The starting design was a 69-residue minibinder that sat against loops of a PrcB C-terminal domain-containing protein from Flavobacteriaceae, touching them mainly with its strands and helix.

Target sequence: MKNFIYICLAVFFFSCNSAKTTQHMAPKVISEGNLYGSGSEGLRQQNTIITNETEWKEFMLKLNSANETIKKDQASKIDFDEQNVIAIIDQQRTTGGHKIEIGQTYTQNGTVYFTIKKSHPEGMATMVMTQPYYLATIPKTKQEIKFKEAE

Starting binder sequence: MKLKRYEKVERDKKGKLYRYILNVLYDDKDNAYLFMTVFDENGKFLPLPHDYLQLGREQADRYVEVFLQ

Folding the sequences together gives this model.
């Protein structure tokens, strides 16, 4: 009786894994860095999914409006029949040393979660207007996608 | 010339606190000179690389706005 209960509990714990890292939905980075236009690009803080070439072209015009943030070769290889773009734009910053990226990707209850990871300078940093960004492809999915702040 | 001072506290990735003090010196010719001093959570002054920004007043106001957001 006692040994049978422990075996059942072990099987339940092994079988009851909750959230798992979803490797097939992991983003493939197109570009990440900072915008240096002091806000002239007109991109507010946002976490978005770009699903078609028209939206992507409009986004790219803004992203490159002050400086060549991303080269045409980096931007031109997206197949929107099979892919979407995650575009993560941070708030404006007054120093260098800030970074924004996708950390963990996992699926829970049929929803795909992307965690937003932010890094900040440790004390001293160059005084410059910056706006961190992260661009990556993901496979198209019918699953709901949500963004979540990492701790 | 007129000096204005702004401050904020931010945490780094490891939870350590830093106090940032932004000093803005306005001259009579529509220029602003911006420089920052930083203190750690123990009040220790962290020396800057002795750099400053020279901006027009509109750009300086924007910089301050972003600093305080």
């Amino acid at each position: 009786m006692k040994n049978f209960i422990y075996i059942c509990l072990a099987v339940f714990f092994f079988s009851c894994n909750s959230a798992k890292t979803t490797q097939h939905m992991a983003p493939k980075v197109i570009s990440e860095g900072n915008l240096y236009g002091s806000g002239s690009e007109g991109l507010r803080q946002q976490n978005t999914i770009i699903t078609n070439e028209t939206e992507w072209k409009e986004f790219m015009l803004k992203l490159n409006s002050a400086n060549e943030t991303i080269k045409k070769d980096q931007a031109s290889k997206i197949d929107f029949d099979e892919q979407n773009v995650i575009a993560i734009i941070d708030q404006q910053r007054t120093t260098g040393g800030h970074k924004i990226e996708i950390g963990q990707t996992y699926t829970q209850n049929g929803t795909v979660y992307f965690t937003i990871k932010k890094s900040h300078p440790e004390g001293m940093a160059t005084m410059v207007m910056t706006q961190p960004y992260y661009l990556a492809t993901i496979p198209k999915t019918k699953q709901e996608i949500k963004f979540k702040e990492a701790e | 010339m007129k000096l204005k001072r702004y401050e904020k506290v931010e945490r780094d990735k490891k939870g350590k606190l830093y106090r940032y003090i932004l000093n803005v010196l306005y001259d009579d010719k529509d220029n602003a000179y911006l420089f920052m001093t930083v203190f750690d959570e123990n009040g220790k002054f962290l020396p800057l690389p002795h750099d400053y920004l020279q901006l027009g007043r509109e750009q300086a106001d924007r910089y301050v706005e972003v600093f305080l957001q």

On the binder's helix, Tyr63 hydrogen-bonded to the backbone of target Thr94 and lay against Thr94, Met127 and Met129, while Val66 rested on target Gln92, Arg93, Thr94 and Met129. Binder Gln69 hydrogen-bonded to the backbone of target Gln92. From the binder's strands, Met36 and Leu53 met target Met127, Tyr18 covered target Gly123, and Asp12 sat near the like-charged target Glu122. Binder Pro49 leaned on target Met124. All structures and binding outcomes here are computed predictions, not measurements.

With P49E in place, the target was predicted to be engaged about as well as by the starting design. Glutamate in this binder loop lay against target Met124, as proline had, and added a backbone-to-backbone hydrogen bond with target Ala125. Binder Met36 also reached target Thr95, and binder Leu48 reached target Ala125. The added contacts brought no clear benefit, and the mutation was not kept.

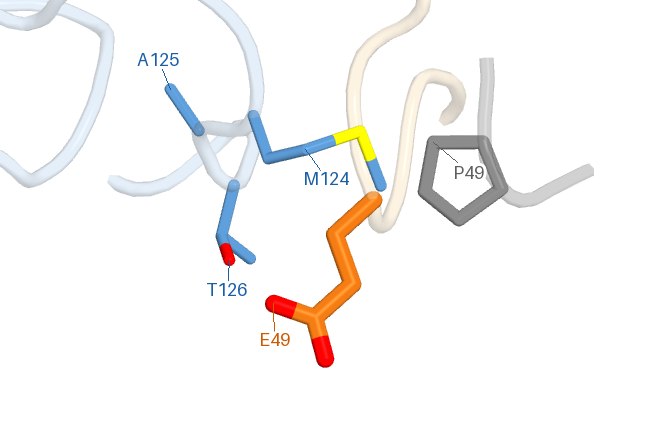
P49E beside target Met124, Ala125 and Thr126, with the old side chain in gray, the new one in orange and target residues in blue. Each close-up shows one of several predicted models, with close polar atoms joined by dashes; the description keeps to bonds found in a majority of the models.

Modeling suggested that, upon H50R, the binder roughly retained its affinity for the target. Neither histidine nor arginine made a lasting target contact from this loop position, so the added positive charge apparently had no partner. The starting design remained the best design so far.

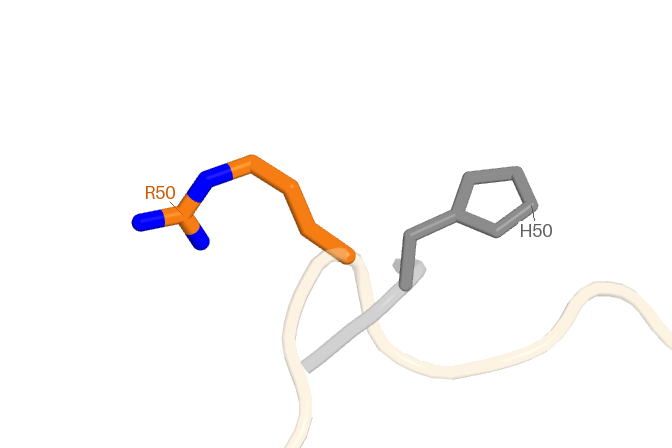
H50R, with no target residue close enough to be drawn.

After F67Y, the computed affinity was about the same. Either ring only grazed target Thr94 from the helix. Elsewhere, binder Lys13 gained packing and a salt bridge with target Glu122, while binder Met36 lost contact with target Met127. These shifts may have offset each other, and Phe67 stayed.

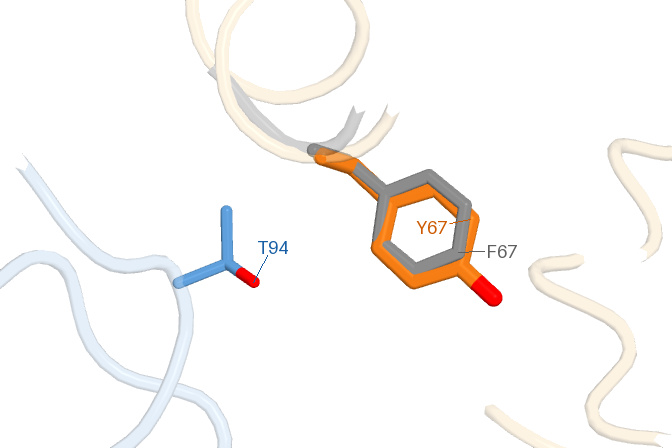
F67Y beside target Thr94.

The R62E variant was expected to bind on par with the best design so far. Arg62 on the binder's helix had only brushed target Gln92 and Met129, and glutamate similarly brushed target Ser38 and Met129. The position seemed too peripheral for a charge reversal to matter, and the mutation was set aside.

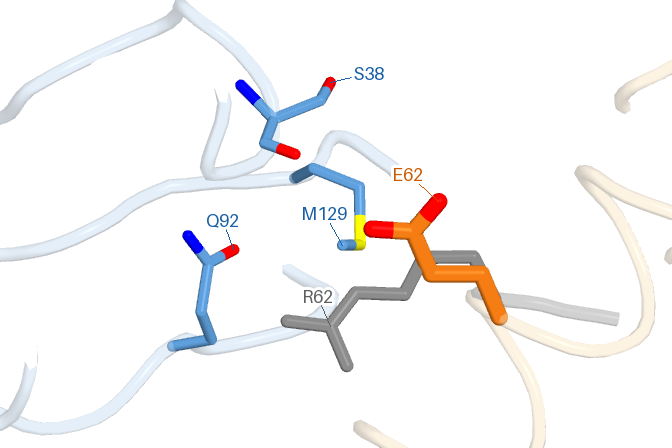
R62E with target Ser38, Gln92 and Met129.

According to the prediction, the D12E/L53H/R62A variant bound the target worse than the best design so far. It could not be placed reliably, so its contacts were unknown. D12E preserved the negative charge that had faced target Glu122, L53H made a partner of the greasy target Met127 more polar, and R62A shortened a peripheral side chain. The first two were plausible liabilities, but the trial did not separate the mutations, and none was kept.

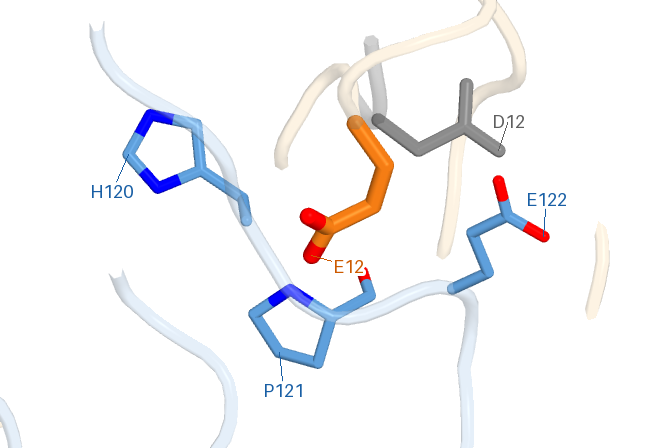
D12E, with the variant laid onto the earlier design's pose, near target His120, Pro121 and Glu122.

With D12E/L46F/V66S in place, modeled engagement of the target was worse than for the best design so far, and no dependable binding arrangement emerged. Binder position 12 again stayed acidic, and Leu46 had only skimmed target Gly123. A small, polar serine may have given up Val66's packing against target Gln92, Arg93, Thr94 and Met129, although no single mutation could be blamed. All three were dropped.

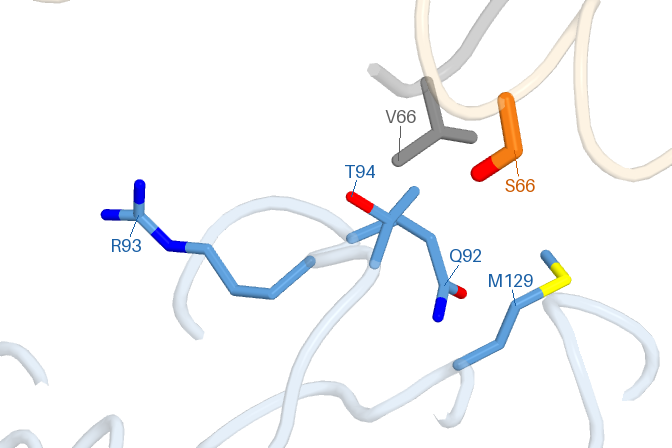
V66S with target Gln92, Arg93, Thr94 and Met129.

Modeling suggested that, upon D12S/D51S/Q59F, the binder gained a great deal of affinity. Where Asp12 had held a negative charge near target Glu122, Ser12 packed against that residue and hydrogen-bonded to it. Binder Ser51 came lightly into contact with target Met127, and position 59 stayed clear of the target. Binder Glu10 gained a salt bridge with target Arg93 and contact with target His120, binder Lys13 met target Ser119, and binder Pro49 left target Met124. Trading repulsion for a hydrogen bond was a plausible explanation, but D12S was never tested alone. All three mutations were carried forward.

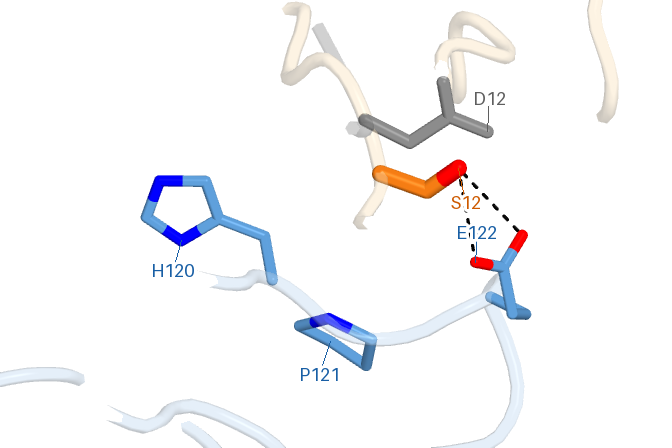
D12S with target His120, Pro121 and Glu122.

After L48Q, the predicted affinity was higher than that of the triple mutant. Both side chains lay against target Met124 from a binder loop, and binder Tyr18 lost a hydrogen bond to the backbone of target Glu122, so these contacts did not explain the gain. Glutamine can pack through its methylene groups while offering an amide, which may suit a target loop with accessible backbone. L48Q joined the best design so far.

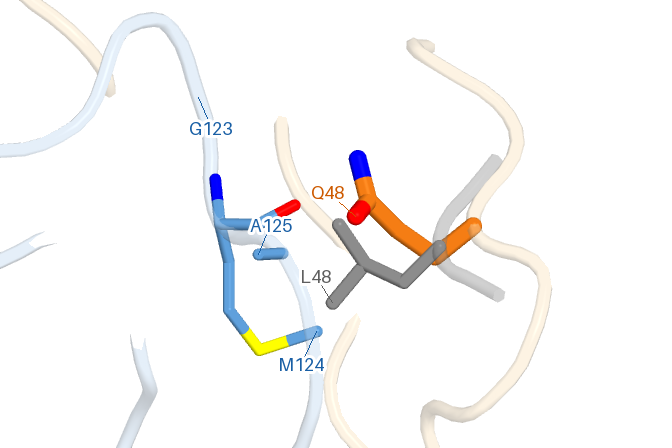
L48Q with target Gly123, Met124 and Ala125.

The L53F variant was expected to bind far more weakly than the best design so far. Phenylalanine still met target Met127, but binder Met36 lost its contact with target Thr95. Binder Tyr18 regained its hydrogen bond to the backbone of target Glu122, and binder Pro49 returned to target Met124, without making up the loss. The larger, rigid ring may have disturbed the fit around Met127, and Leu53 was retained.

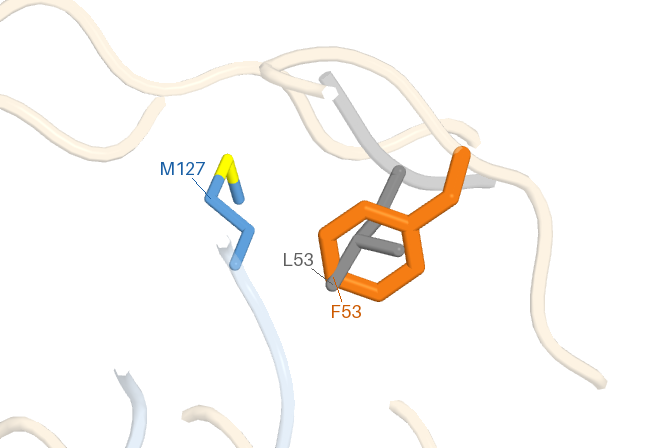
L53F beside target Met127.

According to the prediction, the L34D variant bound far worse than the best design so far, and its position on the target was uncertain. Binder Leu34 had made only glancing contact with target Met127, so lost packing alone seemed insufficient as a reason. Aspartate may have put a charge into a hydrophobic neighborhood or destabilized the strand, a structure it suits poorly. The mutation was rejected.

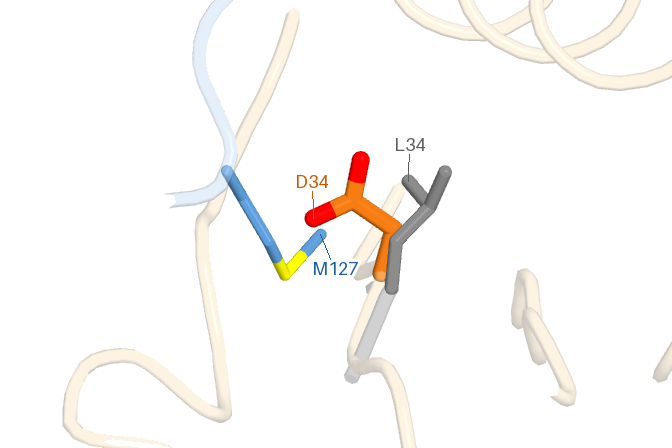
L34D beside target Met127.

With K13E in place, the target was predicted to be engaged about as well as by the best design so far. This binder loop residue lost its packing against target Ser119 and the hydrogen bond from its backbone to target Glu122, but kept its backbone-to-backbone bond with target His120. That bond needs no particular side chain, which may explain why the charge reversal was tolerated. Lys13 stayed.

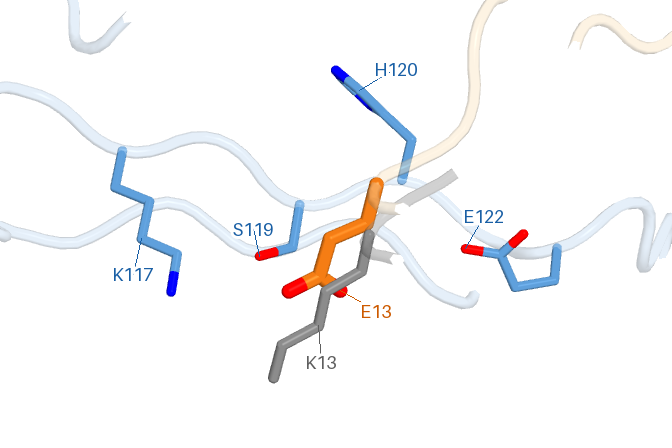
K13E with target Lys117, Ser119, His120 and Glu122.

Modeling suggested that, upon Y20F, the binder lost much of its affinity. Tyr20 had rested on target Gly123 from the second strand, whereas phenylalanine only grazed target Ala125. Binder Glu10 lost its packing against target His120, binder Lys13 lost its backbone bond to the same residue, and binder Gln69 left target Gln91. Although the only group removed was a hydroxyl, it apparently helped seat the wider interface. Tyr20 was kept.

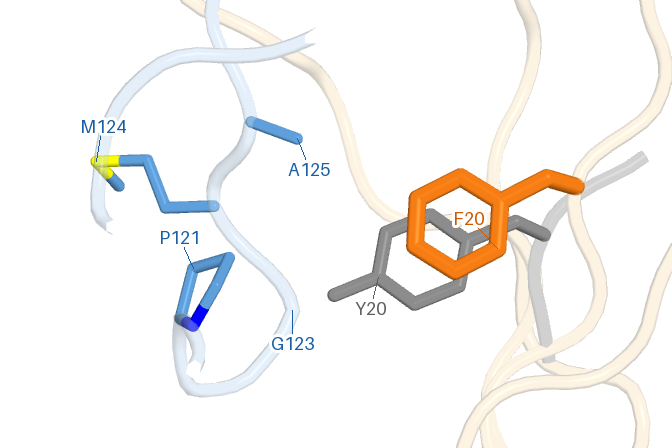
Y20F with target Pro121, Gly123, Met124 and Ala125.

After Y63F, the computed affinity was far lower, and the model gave no trustworthy placement. Binder Tyr63 had combined packing against target Thr94, Met127 and Met129 with a hydrogen bond to the Thr94 backbone. Phenylalanine keeps the ring but cannot make that bond, suggesting that the hydroxyl anchored the helix. The mutation was discarded.

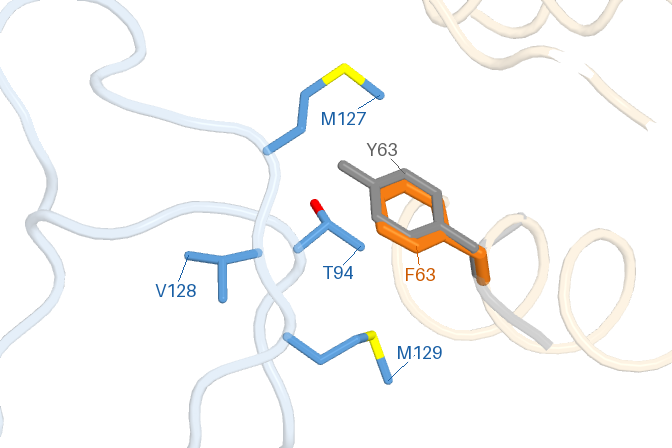
Y63F, with the variant laid onto the earlier design's pose, near target Thr94, Met127, Val128 and Met129.

The N23E variant was expected to bind more strongly than the best design so far. Neither residue kept up any contact with the target from this position on the binder's second strand, so the contacts offered no explanation. An indirect effect on the binder's fold or overall charge was possible. N23E was carried forward.

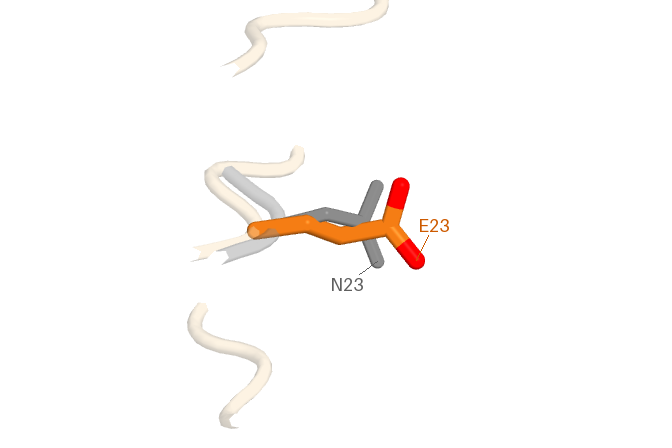
N23E, with no target residue near enough to be drawn.

According to the prediction, the R11N variant bound worse than the best design so far, which now included N23E. Arginine and asparagine both only brushed target His120, leaving the loss unexplained by contacts. Asparagine generally favors strands less and might have unsettled the segment carrying binder Glu10 and Ser12. Arg11 remained.

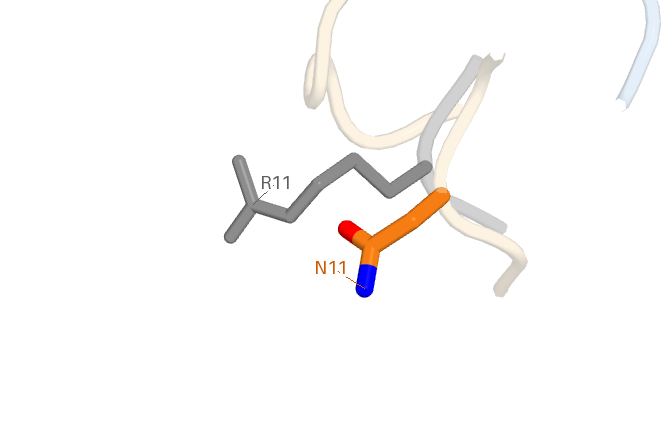
R11N, with no target residue within drawing distance.

With Q69S in place, modeled engagement was about equal to that of the best design so far. The binder's terminal glutamine had lain against target Gln91 and hydrogen-bonded to the backbone of target Gln92, whereas serine hydrogen-bonded to Gln91. One polar attachment seemed to substitute for another, and the mutation was not adopted.

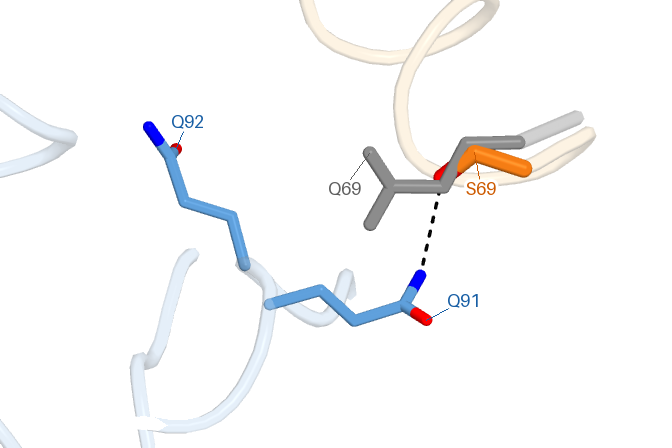
Q69S with target Gln91 and Gln92.

Modeling suggested that, upon M36Y, the binder suffered a large loss of affinity, with no reliable fit to the target. Met36 had extended from the binder's third strand to target Thr95, Ala125 and Met127. A flexible methionine can bend to fill such a space, while a broad tyrosine ring probably crowded it. Met36 was retained.

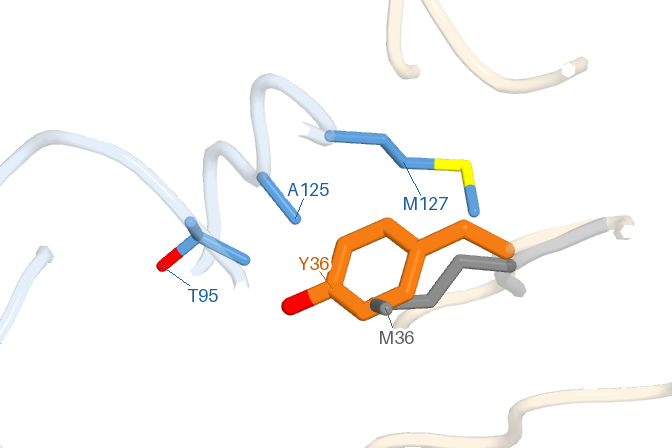
M36Y, with the variant laid onto the earlier design's pose, near target Thr95, Ala125 and Met127.

After E10N, the predicted affinity was lower. Binder Glu10 had lain against target His120, and the shorter, neutral asparagine made no persistent target contact. Lost reach may have been the cause, perhaps along with lost attraction to target Arg93, which had formed a salt bridge with Glu10 in an earlier model. The mutation was dropped.

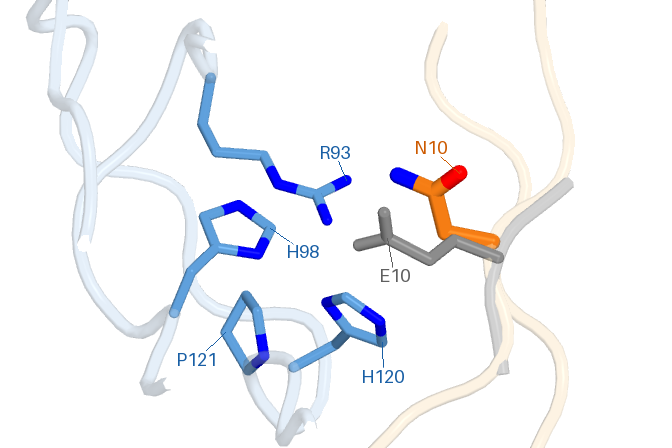
E10N with target Arg93, His98, His120 and Pro121.

The best design overall carried D12S/N23E/L48Q/D51S/Q59F. It was predicted to bind far better than the starting design, and its interface was modeled with confidence.

Final binder sequence: MKLKRYEKVERSKKGKLYRYILEVLYDDKDNAYLFMTVFDENGKFLPQPHSYLQLGREFADRYVEVFLQ

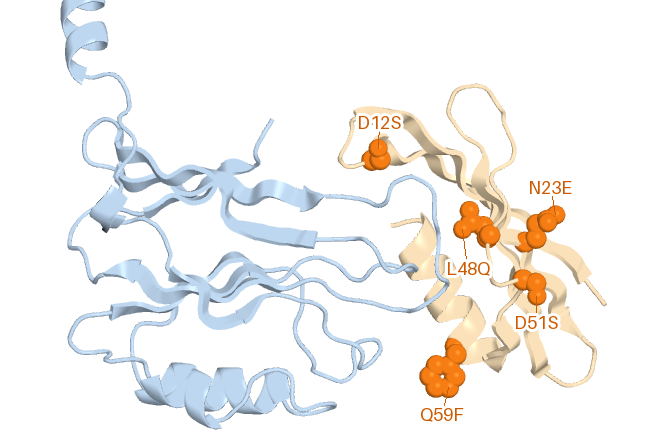
The whole final complex, with the target in pale blue, the binder in pale orange and the side chains that differ from the start as orange spheres.

Taken together, the predictions favored a closely fitted hydrophobic surface against target Thr94, Thr95, Met127 and Met129. On the binder, this meant a flexible methionine at 36, an aliphatic leucine at 53, a nonpolar neighbor at 34, and a tyrosine at 63 whose hydroxyl could reach the target backbone. Binder Val66 extended this surface, although its contribution was never isolated.

Along the target stretch from Ser119 to Ala125, the predictions favored side chains able both to pack and to make polar contacts. These were a long acidic residue at binder position 10, tyrosine at 20, and glutamine at 48, which in the final model hydrogen-bonded to the backbones of target Gly123 and Ala125. A small, neutral hydrogen-bond donor at binder position 12 appeared to suit target Glu122, with the caveat that it arrived together with D51S and Q59F. Binder Glu23 and Arg11 were also preferred, for reasons the contacts did not reveal, while positions 13, 49, 50, 62, 67 and 69 tolerated the single mutations tried.

The predictions argued against aromatic bulk at binder positions 36 and 53, aspartate at 34, asparagine at 10 or 11, removal of the hydroxyl from Tyr20 or Tyr63 and, less certainly, an acidic side chain at 12 facing target Glu122.